Substitutions in a nanobody against an AP2-like integrase domain protein

The starting design is a 122-residue nanobody modelled against the AP2-like integrase N-terminal domain-containing protein of Pseudoflavonifractor sp. An85. It sits on the target with all three CDR loops and a little of its framework. All structures and binding effects described here are computed, and none has been measured. Residues are numbered sequentially along each chain, not by an antibody scheme.

Target, possibly one domain of the full protein: MAVMDGEGSVTWITVEYDIGNREWEARCEGRAFRYPLDRCASESTAARKALRERYHSEGLRVKVDRLESHKHHGRDLWDFKARFHVR

Starting design: QVQLVESGGGVVQAGGSLRLSCAASGSTSGIIYWAWYRQAPGNVRRLVAAISGSSDKTNYEDSVRGRFTISRDNAENTVSLQMNSLKPEDTAIYYCNVLVHDEEIGDSIQSWGQGTQVTVSS

The two are predicted to dock like this:
Amino acid sequence: MAVMDGEGSVTWITVEYDIGNREWEARCEGRAFRYPLDRCASESTAARKALRERYHSEGLRVKVDRLESHKHHGRDLWDFKARFHVR
Amino acid sequence: QVQLVESGGGVVQAGGSLRLSCAASGSTSGIIYWAWYRQAPGNVRRLVAAISGSSDKTNYEDSVRGRFTISRDNAENTVSLQMNSLKPEDTAIYYCNVLVHDEEIGDSIQSWGQGTQVTVSS
Repeated sequence: MAVMDGEGSVTWITVEYDIGNREWEARCEGRAFRYPLDRCASESTAARKALRERYHSEGLRVKVDRLESHKHHGRDLWDFKARFHVR
Repeated sequence: QVQLVESGGGVVQAGGSLRLSCAASGSTSGIIYWAWYRQAPGNVRRLVAAISGSSDKTNYEDSVRGRFTISRDNAENTVSLQMNSLKPEDTAIYYCNVLVHDEEIGDSIQSWGQGTQVTVSS
């Protein structure tokens, strides 16, 4: 669920690497998106793609202003806090 | 950055065995996976086997399942590929690959070795 403050909108994305399928799985605002490793080289790229795709499905374009990440210890799982605005 | 050095390639008769090894140096604390790829002449580089950096989860190409075993040694920062029941179609350059989370960059980067030749004769 995106929230607004004085610096634009904020949302959270989780990204996990699925070694069995060689894919990133990114979850953003109730939807999951999968990106093959050969078309998406990193977890931050997966997070940006998922955020853009999530809003594109509602007919909106977004610009990602800032990503902050936290990797879960012992897991190939990241939480991203994204600051963005709709254009 | 992570540097990778492969070893163990060579020439072997069909039905034989080889063990490949790959040593990683540099910023190795964030390895997400280790993998072996191979490239035969005139073909694209394809995954052979992969193993998680933190668990025992693996992935194998169908044509090597049951014959090849990938294993990892976190203390030595190495990955190995035990190749049994080798066939002429296994002839290729074998490449070590890692995906590494780099805390300074805040993202992940792939690294590749220079490759080691495996030749399986009839």

In CDR1, I32 lies against target Y17, D76 and W78, and Y33 against target Y17 and L37. Framework L47 meets target R22. In CDR2, A50 and K57 rest on target I19, while N59 hydrogen-bonds to the backbone of target G20. In CDR3, L99 touches target W24, H101 lies on target K71 and W78, and H101, D107 and S108 form hydrogen bonds along the target's S42 to S44 stretch. Each mutant is compared with the baseline, the best design up to that point.

S52H, in CDR2, leaves predicted binding essentially unchanged. The serine only grazes target I19 and D76, whereas histidine reaches far enough to hydrogen-bond to D76. The backbone of binder G106 also gains a bond to target S69, but binder I32 loses touch with D76, so the changes may offset one another. S52 stays.

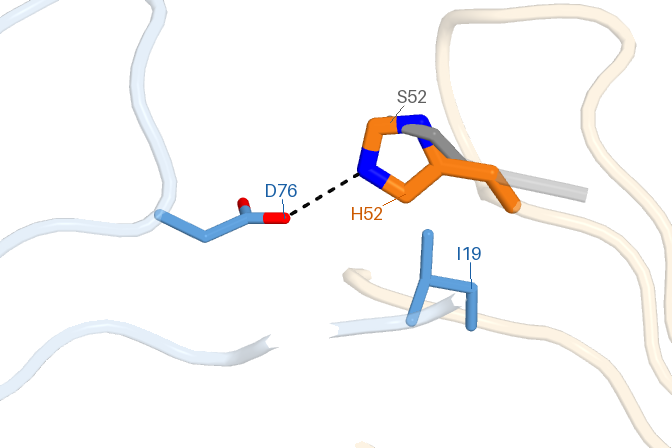
S52H beside target I19 and D76, with the old side chain in gray, the new one in orange and target residues in blue. Each close-up shows one of several predicted models, with close polar atoms joined by dashes; the text counts only contacts that most of the models share.

With E104D and I109T in CDR3, predicted binding is again about the same. Neither position has a lasting target contact before or after, which may be why smaller side chains are tolerated. Binder N59 picks up a contact with target R22 to no evident benefit, and neither substitution is kept.

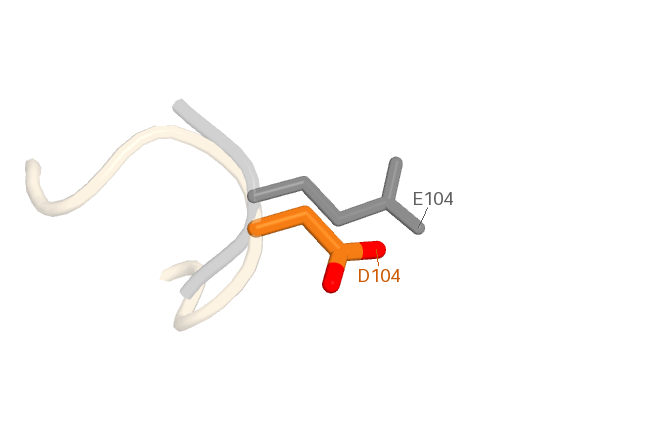
E104D, with no target residue near enough to draw.

Pairing D107S with S108N in CDR3 reduces predicted binding. In the baseline, D107 hydrogen-bonds to target S42 and S44, including the S44 backbone, and S108 bonds to target E43 through both backbone and side chain. The mutant cannot be placed reliably on the target. Disruption of this polar network is a plausible cause, though either substitution could be responsible.

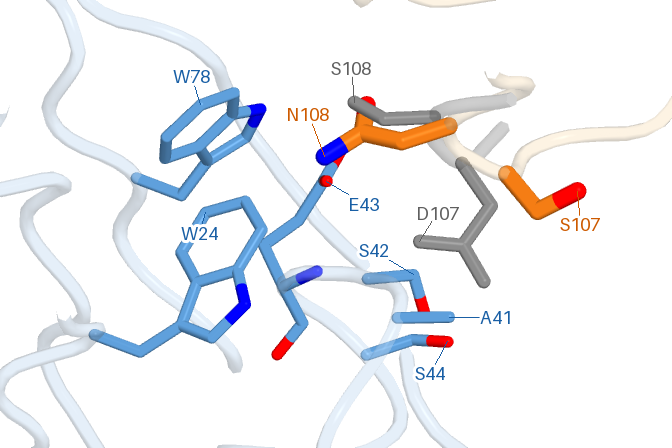
D107S and S108N laid onto the baseline pose, near target W24, A41, S42, E43, S44 and W78.

The mutant carrying S52V in CDR2 and G106R in CDR3 also has reduced predicted binding. Both original residues are peripheral, with S52 near target I19 and D76 and G106 near target E43 and S69. The model settles on no dependable arrangement. Branched valine may fit poorly, or the loop may need glycine's flexibility, but the contacts do not say.

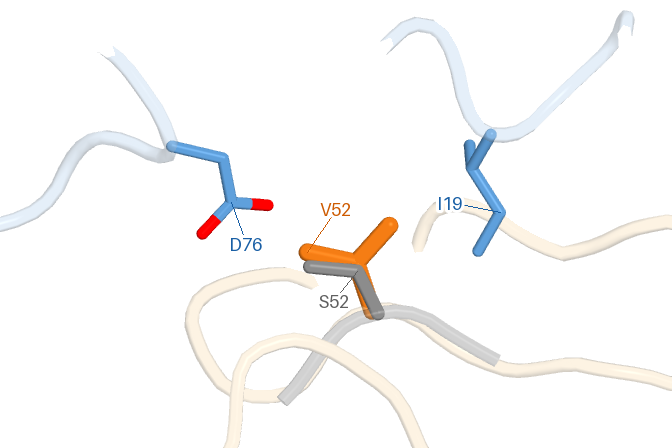
S52V with target I19 and D76.

When CDR3 takes H101W and D107K, predicted binding is reduced. Histidine had bonded to target E43 while fitting against K71 and W78, a space that may be too tight for tryptophan. Lysine removes the like-charge pairing of binder D107 with target E43, but it cannot accept hydrogen bonds as aspartate does. The new contacts are too uncertain to test either explanation.

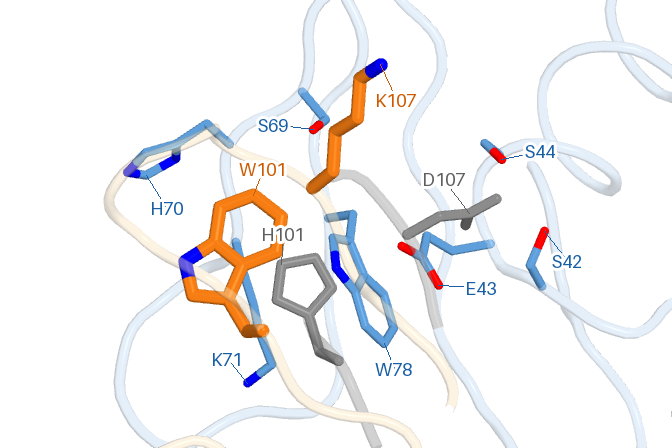
H101W and D107K among target S42, E43, S44, K71 and W78.

S54G in CDR2 together with D107E in CDR3 lowers predicted binding. S54 only brushes target G74 and D76, and the mutant has no trustworthy placement. Glutamate keeps the charge at 107 but adds a methylene, which could push the carboxylate out of register with the target serines. A more flexible CDR2 could also contribute.

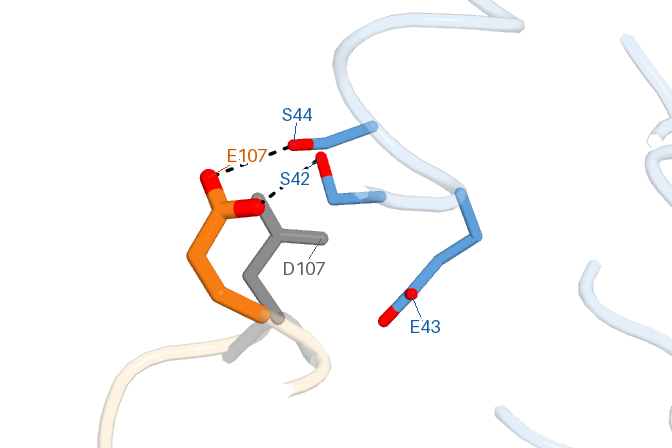
D107E next to target S42, E43 and S44.

Combining Y33F in CDR1 with N59Q in CDR2 greatly improves predicted binding. Phenylalanine keeps the ring's contacts with target Y17 and L37 and adds one with R22. Glutamine preserves the hydrogen bond to the target G20 backbone and also lies against R22. Losing the hydroxyl may suit this largely nonpolar patch, and the longer amide may fit more comfortably, but their shares cannot be separated. Both enter the baseline.

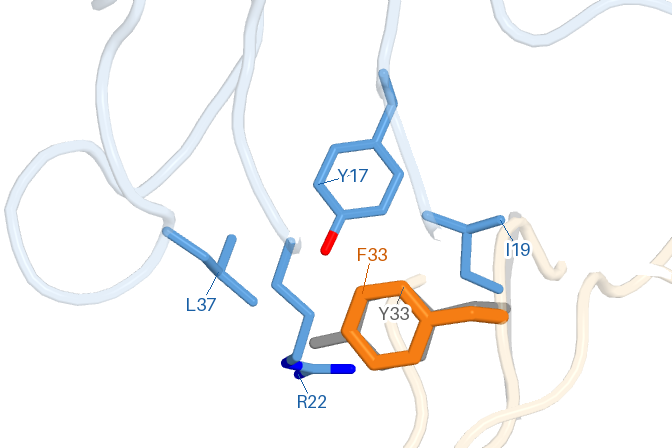
Y33F with target Y17, I19, R22 and L37.

On this new baseline, S54Q with D107S sharply reduces predicted binding. S54 makes only glancing contact with target G74, while D107 is engaged with target S42 and S44. No reliable complex emerges, but a short, neutral serine seems unlikely to replace the carboxylate's hydrogen bonds.

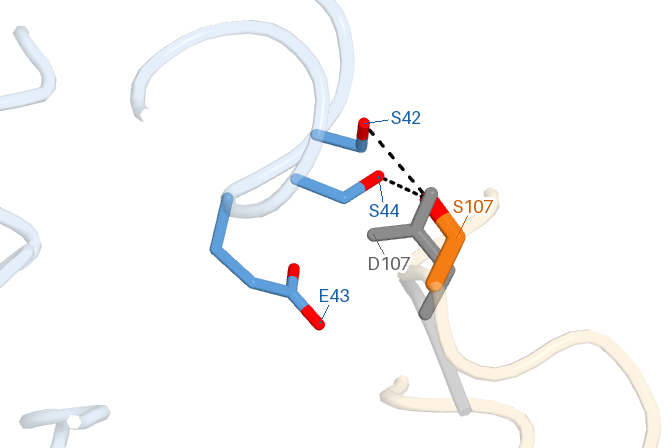
D107S beside target S42, E43 and S44.

F33Y restores the CDR1 tyrosine alongside K57T in CDR2, and predicted binding is reduced. The ring still meets target Y17 and L37 but trades R22 for I19. Threonine at 57 rests on target I19, as lysine did. This fits a preference for phenylalanine at 33, although losing the lysine's length and charge may matter too.

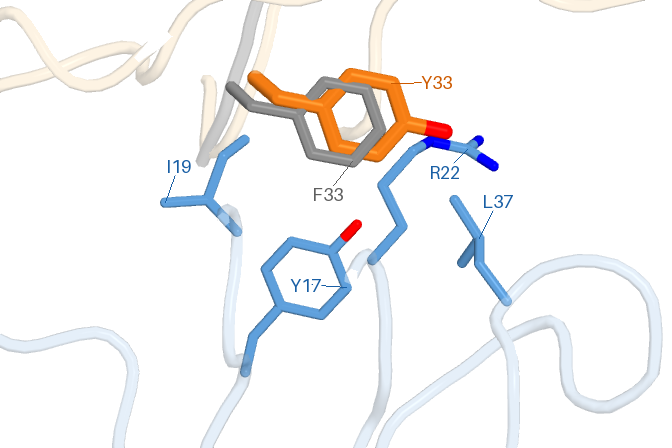
F33Y among target Y17, I19, R22 and L37.

With H101E and D107Q in CDR3, predicted binding falls steeply. Glutamate would put a negative charge where histidine bonded to the acidic target E43, and it has no ring to lay against target W78. Glutamine makes 107 longer and neutral. Either could be costly, though the mutant's position on the target is unresolved.

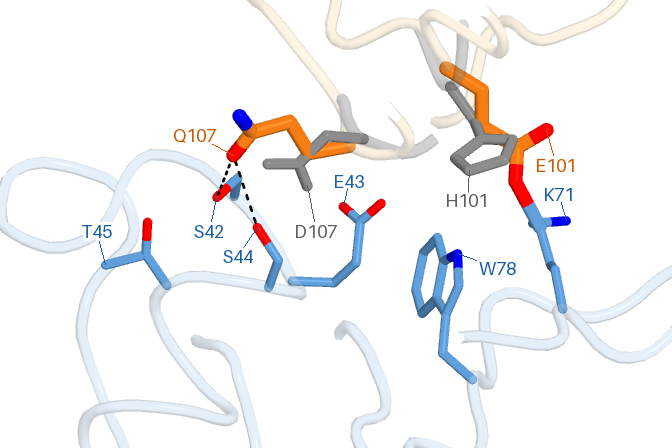
H101E and D107Q near target S42, E43, S44, K71 and W78.

S52M in CDR2, paired with D107Q, strongly reduces predicted binding. Methionine spreads over target Y17, I19 and D76, where serine only skimmed I19, but Q107 loses the aspartate's hydrogen bonds and scarcely reaches target S42 and S44. Elsewhere, binder A50, S54 and S108 gain contacts, while binder I32 leaves target Y17 and D76 and binder H101 leaves target K71. The added packing apparently cannot make up for what is lost.

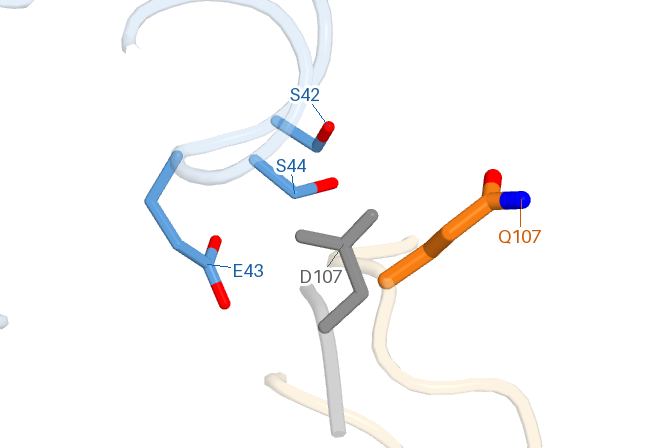
D107Q with target S42, E43 and S44.

For I32M in CDR1 plus I51T in CDR2, predicted binding is much reduced. I32 normally nestles against target Y17, D76 and W78, and flexible methionine may fill that site less well than a branched side chain. I51 has only marginal contact with target I19, so a polar threonine might act through the nanobody's own packing. Without a dependable model of the complex, both ideas remain tentative.

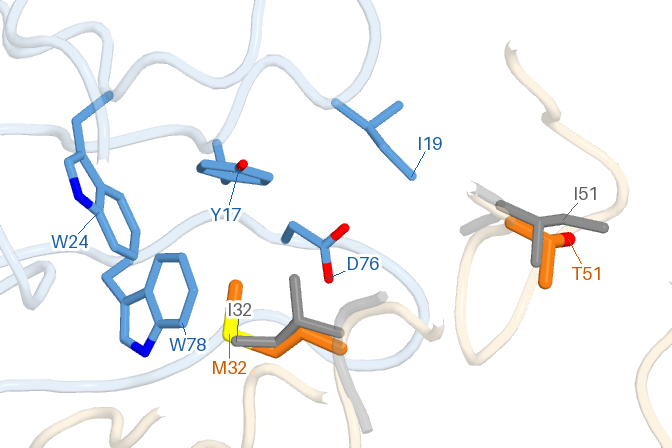
I32M and I51T with target Y17, I19, W24, D76 and W78.

D107N and S108M together bring a large reduction in predicted binding. Asparagine keeps roughly the shape of aspartate without its charge, and methionine lacks the hydroxyl with which S108 bonds to target E43. Target E43 and S44 begin a helix, where exposed backbone NH groups often favor a carboxylate. That could explain a need for aspartate, but this mutant gives no reliable contacts to check.

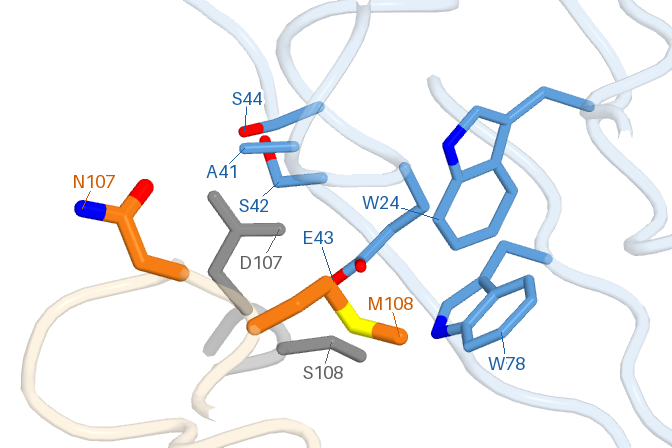
D107N and S108M near target W24, A41, S42, E43, S44 and W78.

Making F33Y in CDR1 with Q59K in CDR2 reduces predicted binding. Tyrosine again exchanges target R22 for I19. Lysine loses the hydrogen bond to the target G20 backbone and sits only loosely near I19, G20 and R22, perhaps repelled by the arginine. The baseline keeps F33 and Q59.

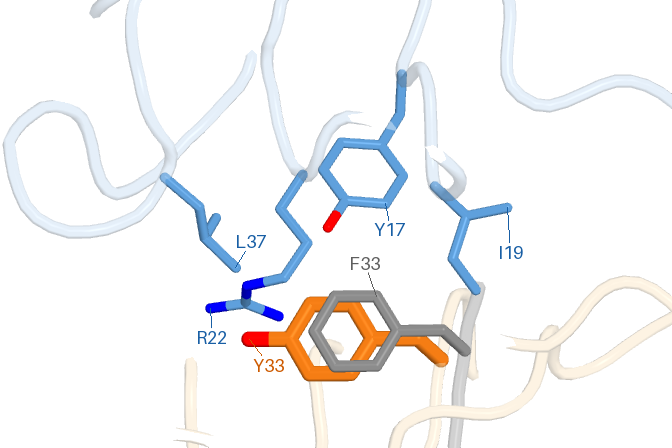
F33Y beside target Y17, I19, R22 and L37.

With S55G in CDR2 and V100Y in CDR3, predicted binding is improved. Neither position holds a persistent target contact in either form. However, binder L99, next to the new tyrosine, now reaches target Y17 and L37. The benefit may therefore be indirect, through loop shape, and cannot be assigned to one substitution. Both are carried forward.

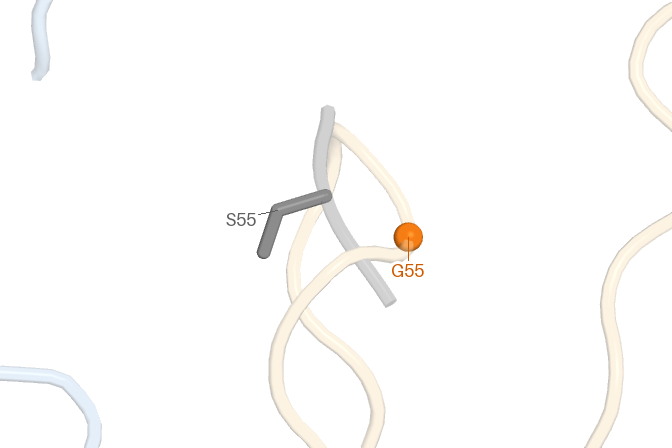
S55G with the earlier binder laid onto the new pose and no target residue close enough to show.

A50D, alone in CDR2, improves predicted binding. Alanine has no lasting target contact in this baseline, whereas aspartate forms a salt bridge with target R22. Binder Q59 also moves its hydrogen bond from the backbone of target G20 to that of I19. The new charge pair is the likely source of the gain, and D50 is kept.

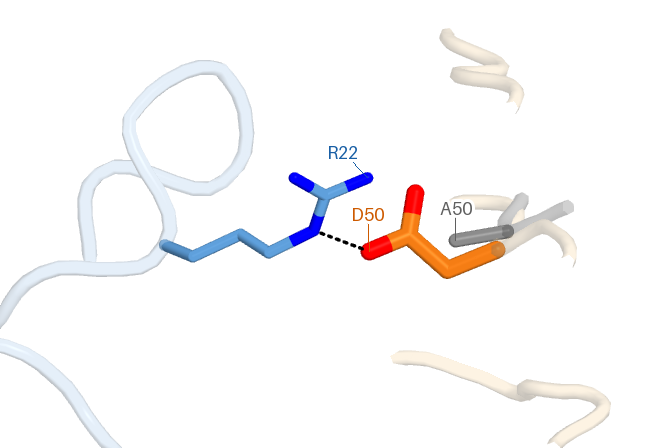
A50D with target R22.

The best design overall carries Y33F, A50D, S55G, N59Q and V100Y. Its predicted binding is greatly improved over the start, and its interface is modelled with confidence.

Final design: QVQLVESGGGVVQAGGSLRLSCAASGSTSGIIFWAWYRQAPGNVRRLVADISGSGDKTQYEDSVRGRFTISRDNAENTVSLQMNSLKPEDTAIYYCNVLYHDEEIGDSIQSWGQGTQVTVSS

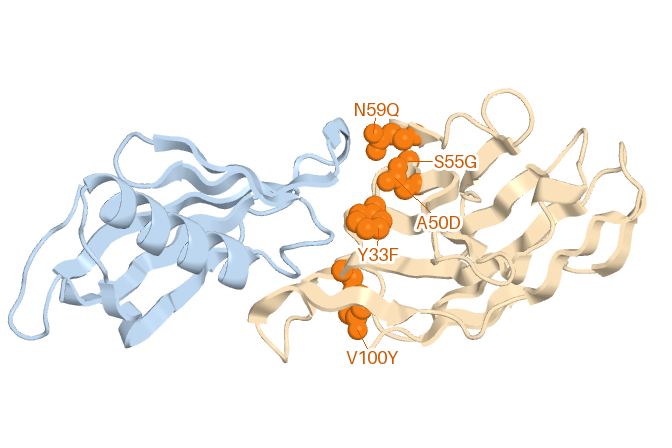
The whole final complex, with the target pale blue, the binder pale orange and side chains that differ from the start as orange spheres.

The predictions favor a binder that covers target Y17, I19, W24, L37 and W78 with nonpolar side chains, here I32, F33 and L99. Around target I19 to R22, they favor an acid at binder position 50 to pair with R22 and a glutamine at 59 to bond to the backbone, with L47 and K57 packing alongside. G55 and Y100 are favored as a pair, apparently without gripping the target themselves.

At target S42 to S44, the predictions favor keeping binder H101, D107 and S108 as hydrogen-bonding partners. Replacing D107 is best avoided despite its nearness to target E43: every mutant lacking it has reduced predicted binding, although each also carries a second substitution. With the same caveat, the predictions disfavor methionine at 32, tyrosine at 33, lysine at 59, and tryptophan or glutamate at 101.